Side-chain preferences at the interface of a minibinder with a phage connector protein

An arginine projects from a helix of the phage gp6-like head-tail connector protein of Parvularcula and hydrogen-bonds to the backbone of a 65-residue minibinder, just where the binder's first helix ends. Beside it stretches a largely hydrophobic surface, interspersed with charged residues, which the binder covers with its first and third helices. All structures and outcomes here are computed, with no assay behind them.

The target sequence is: MYTLLTPPASEPLSLSDVKTALRIDHDDDDTALAGMIATARTFLERRLDHAFLDQSWQARVEGAPDGPVPLRPGAVTAVTSVTITDEDGATTALSSDDWRLCGSKPESIQFLTPLPSSTSHIDVVYSSGAADTDDIPADLLRALYLLTAHYYEERELFRERRYVPVPLGVEALIEAYKEVRL

The starting binder sequence is: SKLSSDELFDLFIKFALAYAQYEYDPELQYEKIKEINPDLSKEQIEKILEAFAKEQDNTFDEILR

The two are predicted to dock like this:
């Protein structure tokens, strides 16, 4: 199980750059557009298993693993702590000598010392993602822009009541709000 | 109450963010969606979650293929 502890401090695309690329010359949609950027970024991070910018996570591993354990999302840049909890609930912190990061990004942790058979679970706190937007591959930034632009375009078509397919998520919301108003 | 087209779409974006952000934790994902609109029933939230799973997979395939 993976839990987000600290979200990224900023988005990989600035609001002003997105507005310039979309030729938006007003501020009326700034809050909505910021939401679209965050949504597109988060969606891509999950689908690509890749953190754009620095963020922190916890992985919980059940039992005592024999091999490398995935840390999602990657690429992992640092491990803050590794804590073992035994069957009695007692906790022990591993030293950095007891594990190493592995994988090509890296995206996994390997334990270098045999773990006790009494291990109930392991908690790994780690950081993933680039420190600077300049380190993000340009094709990933392009994908993020295209998805953000897709959301903005769909919003404009929906506002104008054009005869286009309504997104399935919007259809589900319309249905839910109909059922509330009897 | 009646929502405008913009309000409804902006609500869709909020649900889409919560869906993606908590993808690894279904119980928290449900709770975060409930927090956006506490008046939704469990059945309504489950339908919304199912719709987002289908829609986001299709959107990803179109954009990144």
């Amino acid at each position: 199980m993976y839990t987000l502890l600290t979200p990224p401090a900023s988005e990989p695309l600035s609001l002003s750059d997105v507005k310039t690329a979309l030729r938006i010359d007003h501020d009326d949609d700034d809050t909505a557009l910021a939401g679209m950027i965050a949504t597109a970024r988060t969606f891509l991070e999950r689908r690509l298993d890749h953190a754009f910018l620095d963020q922190s996570w916890q992985a919980r591993v059940e039992g005592a693993p024999d091999g490398p354990v995935p840390l999602r999302p990657g690429a992992v840049t640092a491990v803050t702590s590794v804590t073992i909890t035994d069957e009695d609930g007692a906790t022990t912190a591993l030293s950095s000598d007891d594990w190493r990061l592995c994988g090509s990004k890296p995206e996994s942790i390997q334990f270098l010392t045999p773990l006790p058979s009494s291990t109930s679970h392991i908690d790994v706190v780690y950081s993933s993602g680039a420190a600077d937007t300049d380190d993000i591959p340009a094709d990933l930034l392009r994908a993020l822009y295209l998805l953000t632009a897709h959301y903005y375009e769909e919003r404009e078509l929906f506002r104008e009541r054009r005869y286009v397919p309504v997104p399935l998520g919007v259809e589900a919301l319309i249905e839910a709000y109909k059922e509330v108003r009897l | 109450s009646k929502l405008s087209s913009d309000e409804l779409f902006d609500l869709f974006i909020k649900f889409a963010l919560a869906y993606a952000q908590y993808e690894y934790d279904p119980e928290l994902q449900y709770e975060k969606i409930k927090e956006i609109n506490p008046d939704l029933s469990k059945e309504q939230i489950e339908k919304i979650l199912e719709a987002f799973a289908k829609e986001q997979d299709n959107t990803f395939d179109e954009i990144l293929r």

In the first round, the binder variant Thr59→Ile + Leu64→Phe is set against the starting design, and its predicted binding is superior. Both positions lie in the third helix. Leu64 only grazes target Ala143, whereas Phe64 rests against Ala143 and Leu44; Ile59 remains marginal. The larger ring plausibly fills hydrophobic space, although neither mutation is tested alone. Both are carried forward.

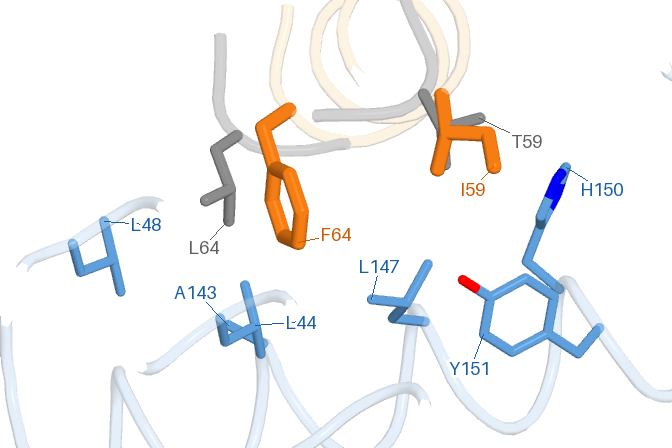
Leu64→Phe and Thr59→Ile are shown with old side chains in gray, new ones in orange, and target residues including Leu44, Ala143 and Leu147 in blue. Dashes in these pictures mark polar contacts in a single prediction; the discussion ignores those that don't recur across predictions.

Modelling Leu3→Pro + Gln21→Gly + Asp57→Arg suggests far poorer binding than that of the best design so far. No reliable placement emerges, so the new contacts are unknown. Leu3 normally lies against target Tyr177, the Gln21 backbone bonds to target Arg46, and Asp57 pairs with target Arg47. Charge repulsion at 57 and a helix loosened by glycine are both possible causes.

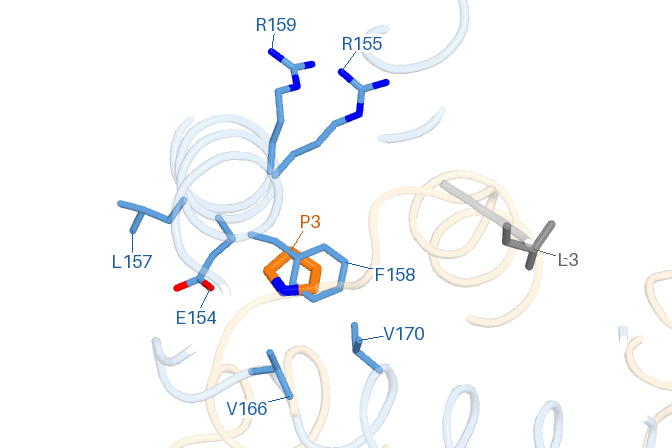
Leu3→Pro is laid onto the earlier design's pose, with target Arg155, Phe158 and Arg159 drawn.

The Phe9→Ile + Leu11→Ile + Gln21→Ser variant is predicted to bind much less tightly. Phe9, in the first helix, sits among target Met36, Glu154, Arg155, Phe158 and Val170, while Leu11 meets target Tyr177. Isoleucine may be too small to replace the ring, but the variant's position is too uncertain to confirm this.

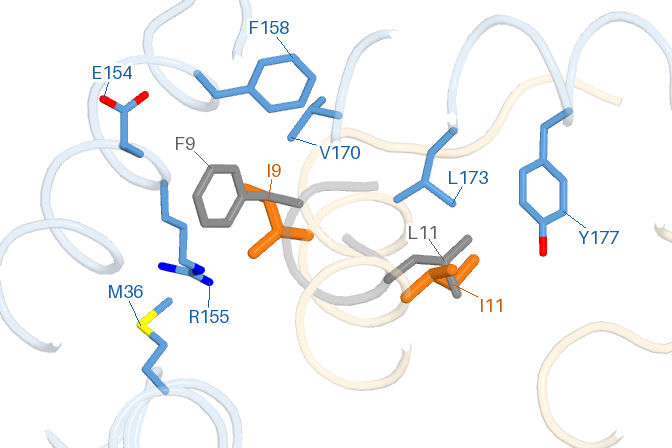
Phe9→Ile and Leu11→Ile appear with target Met36, Phe158 and Tyr177.

There is reason to expect that Phe9→Met + Asp57→Lys makes binding much weaker. Methionine retains target Arg155, Phe158 and Val170 but loses Met36 and Glu154. Lysine gives up the salt bridge to target Arg47, and the bridge from binder Asp6 to target Arg155 also disappears. Both packing and charge pairing seem to suffer.

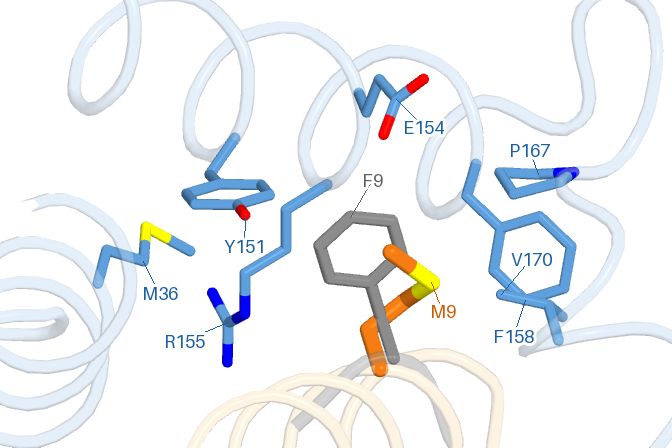
Phe9→Met is shown among target Met36, Glu154, Arg155 and Phe158.

Predicted binding deteriorates sharply after Asp6→Trp + Phe9→Asp + Gln56→Met, and no dependable complex results. Tryptophan cannot reproduce the salt bridges from Asp6 to target Arg155 and Arg159, and Asp9 would bring a negative charge near target Glu154. The effect of replacing Gln56, which lies on target Phe43, cannot be separated from these.

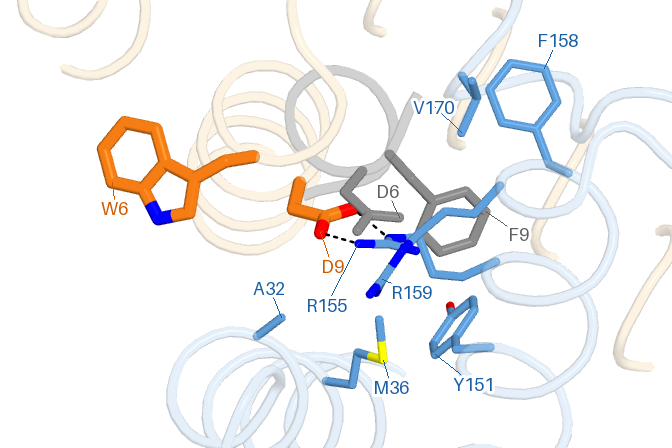
Phe9→Asp and Asp6→Trp appear with target Met36, Arg155 and Arg159.

Set against the best design so far, Lys2→Glu + Glu55→Ile has inferior predicted binding. Position 2, in a loop, makes no lasting contact either way. Ile55 touches target Leu168 and Gly169, but forfeits the glutamate's contact with Pro167 and its hydrogen bond to the Leu168 backbone. Binder Phe9 also slips from target Met36, so the new packing may not repay the losses here.

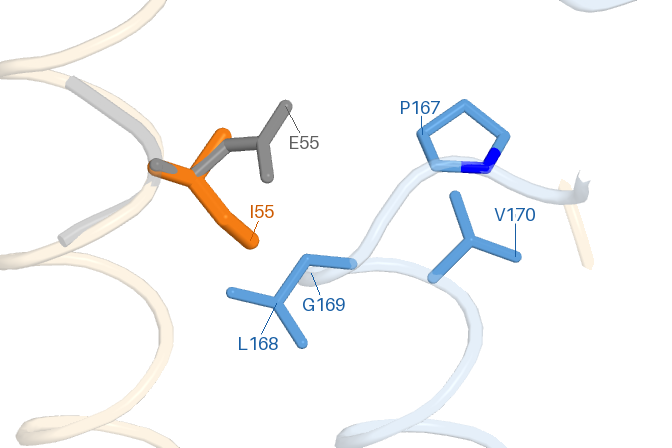
Glu55→Ile is shown beside target Pro167, Leu168 and Gly169.

Modelling Leu8→Glu + Phe12→Leu + Ile13→Thr suggests much poorer binding. Glu8 gains a salt bridge to target Arg161 but loses Ile174. Residue 12 moves from target Pro167, Gly169 and Val170 to Leu173, and residue 13 leaves target Gly35, Met36, Thr39 and Tyr151 for Leu168. The first helix appears to shift when its hydrophobic face becomes smaller and more polar.

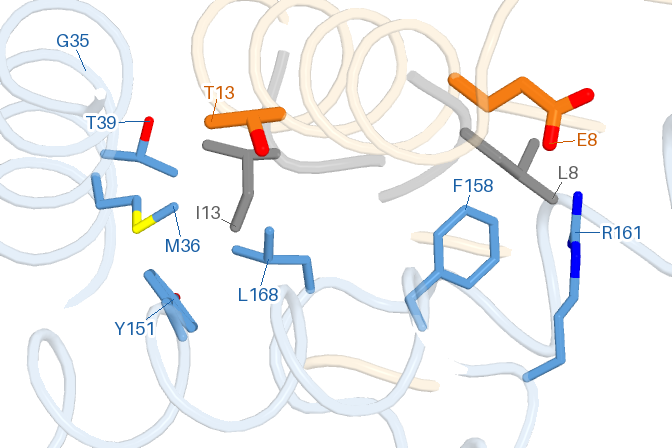
Ile13→Thr and Leu8→Glu appear with target Met36, Tyr151, Arg161 and Leu168.

The Asp6→Trp + Phe9→Tyr + Ile13→Tyr variant is predicted to bind far less tightly, and it cannot be placed with confidence. The acid that pairs with target Arg155 and Arg159 is again absent, and Tyr13 might crowd target Gly35 and Met36. The contribution of the hydroxyl at 9 is unresolved.

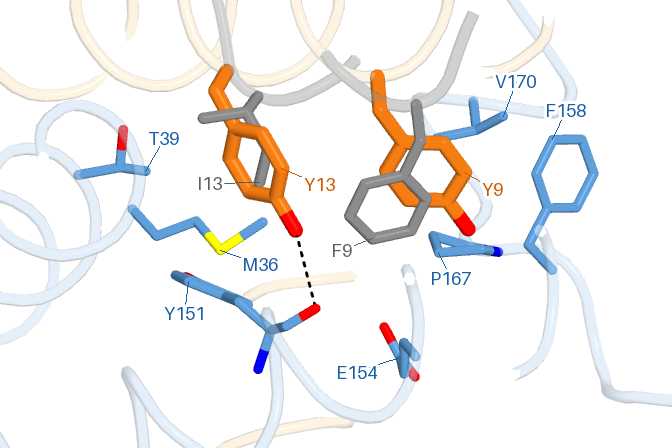
Phe9→Tyr and Ile13→Tyr are shown with target Met36, Thr39 and Tyr151.

Glu23→Lys + Gln56→Tyr is expected to make binding neither stronger nor weaker. Loop position 23 only brushes target Arg46 with either charge. Tyr56 extends the glutamine's packing from target Phe43 to Arg46 and Arg47, and bonds to the backbones of Phe43 and Arg47. These additions bring no evident gain, and the first round's design remains the best so far.

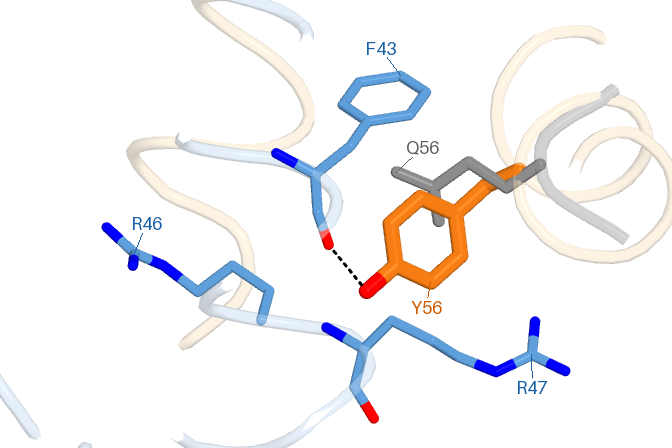
Gln56→Tyr is shown beside target Phe43, Arg46 and Arg47.

Predicted binding improves after Phe9→Tyr + Phe15→Val + Ala16→His. Tyr9 keeps most of the ring's packing and adds hydrogen bonds to target Glu154 and the Tyr151 backbone. Whereas Ala16 scarcely reaches target Thr39, His16 lies against Thr39, Phe43 and Tyr151 and hydrogen-bonds to the last. Val15 largely withdraws from target Leu173. Rings that both pack and hydrogen-bond probably outweigh that loss, and all three mutations are kept.

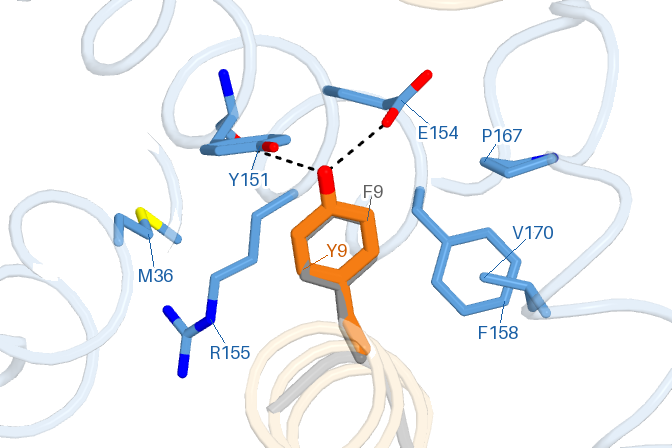
Phe9→Tyr appears among target Met36, Tyr151, Glu154 and Phe158.

Compared with this new best design, Tyr9→Thr + His16→Asn is far inferior in predicted binding and yields no trustworthy arrangement. Both replacements can hydrogen-bond, but they are probably too small to cover the surface around target Tyr151 as the rings do.

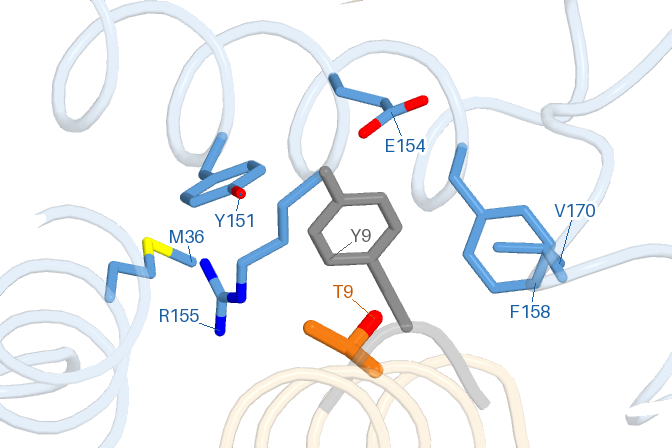
Tyr9→Thr is shown with target Tyr151, Glu154 and Phe158.

Modelling Lys2→Glu + Glu55→Ile + Ile63→Val suggests better binding, and all three are carried forward. Glu2 has no stable partner, and Ile55 trades hydrogen bonds to the target backbone for packing against Leu168. Val63 meets target Leu146, Leu147 and His150, where Ile63 meets only His150, and binder Phe64 gains Leu146. Because the other two mutations fared worse in the sixth round, valine may be helping the helix end settle, but the intervening changes at 9, 15 and 16 prevent firm attribution.

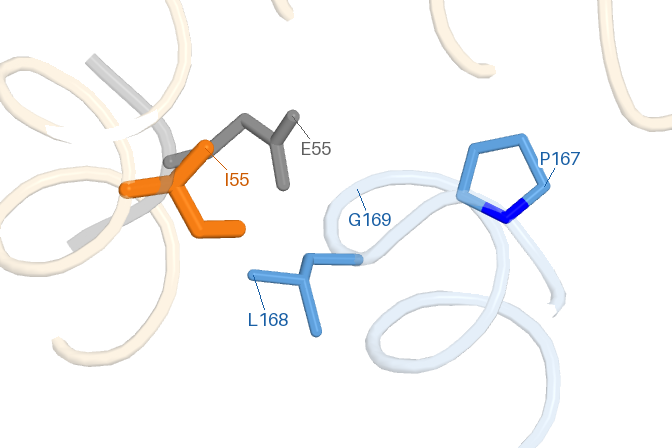
Glu55→Ile appears alongside target Pro167, Leu168 and Gly169.

The Ala20→Ser + Gln56→Met variant is predicted to bind about as tightly as the best design so far and is not retained. Serine preserves the contact with target Thr42 and the backbone hydrogen bond to Arg46, while methionine takes glutamine's place on target Phe43. Both positions seem to tolerate changes that leave these interactions intact.

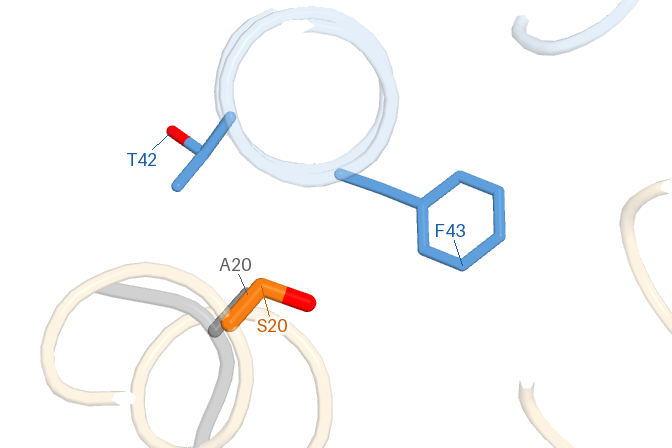
Ala20→Ser is shown beside target Thr42 and Phe43.

There is reason to expect much weaker binding from Val15→Phe + Leu17→Ser + Lys47→Ala. Leu17 covers target Ala38, Thr39 and Thr42, a patch that serine hardly reaches. Phe15 does not recover target Leu173, and Ala47 loses only a glancing contact with target Glu179. Losing the leucine is the likeliest cause, although packing against target Arg46 and Tyr177 also diminishes elsewhere.

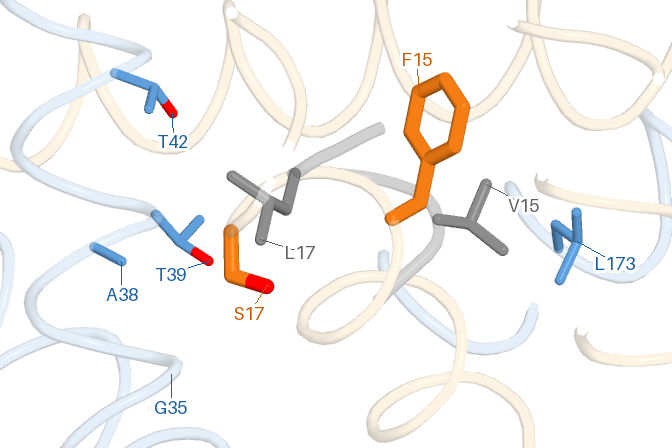
Leu17→Ser and Val15→Phe appear with target Ala38, Thr39, Thr42 and Leu173.

Computed binding deteriorates after Tyr9→Phe + Ile55→Glu + Val63→Ile, which restores three starting residues. Phe9 lacks the hydrogen bonds to target Tyr151 and Glu154 and loses Met36, while Ile63 loses target Leu146 and His150. Glu55 regains its bonds to the target backbone, apparently without compensating. The result supports the replaced residues as a group.

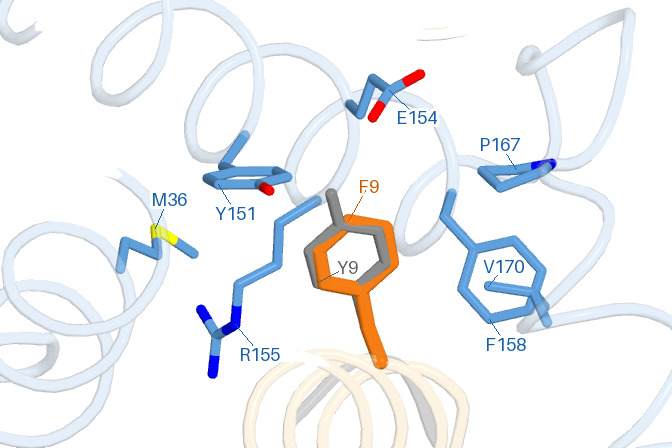
Tyr9→Phe is shown among target Met36, Tyr151 and Glu154.

Set against the best design so far, Gln21→Glu + Phe64→Trp is inferior in predicted binding. Glu21 keeps the backbone hydrogen bond to target Arg46. Trp64 retains target Ala143 but loses Leu44 and Leu146, and binder Val63 parts from target Leu146 and His150. Tryptophan may be too bulky for this end of the helix to seat well.

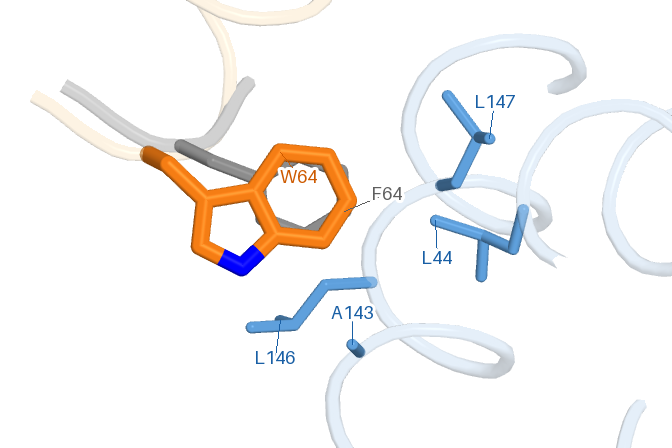
Phe64→Trp appears with target Leu44, Ala143 and Leu146.

The best design overall comes from the twelfth round and is predicted to bind far better than the start. It carries Lys2→Glu + Phe9→Tyr + Phe15→Val + Ala16→His + Glu55→Ile + Thr59→Ile + Ile63→Val + Leu64→Phe.

Its sequence is: SELSSDELYDLFIKVHLAYAQYEYDPELQYEKIKEINPDLSKEQIEKILEAFAKIQDNIFDEVFR

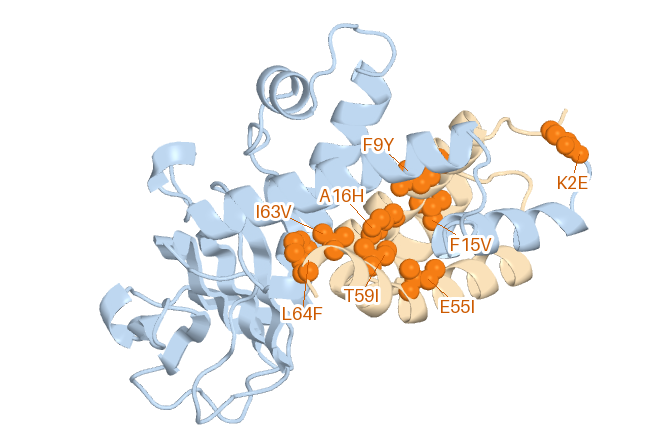
The final complex has the target in pale blue, the binder in pale orange, and side chains that differ from the start as orange spheres.

Although drawn from combined mutations, the predictions favor a first helix with hydrogen-bonding rings, tyrosine at 9 and histidine at 16, around target Tyr151. Hydrophobic residues at binder positions 8, 12, 13 and 17 support them. Acids are favored at 6, facing target Arg155 and Arg159, and at 57, facing target Arg47. At the end of the third helix, a compact valine at 63 and phenylalanine at 64 suit the patch around target Leu44 and Leu146.

Binder positions 20, 23 and 56 appear more tolerant, and the preference at 55 remains unsettled. The predictions disfavor designs with a non-aromatic residue at 9, small polar residues at 13 or 17, a positive charge at 57, or tryptophan at 6 or 64.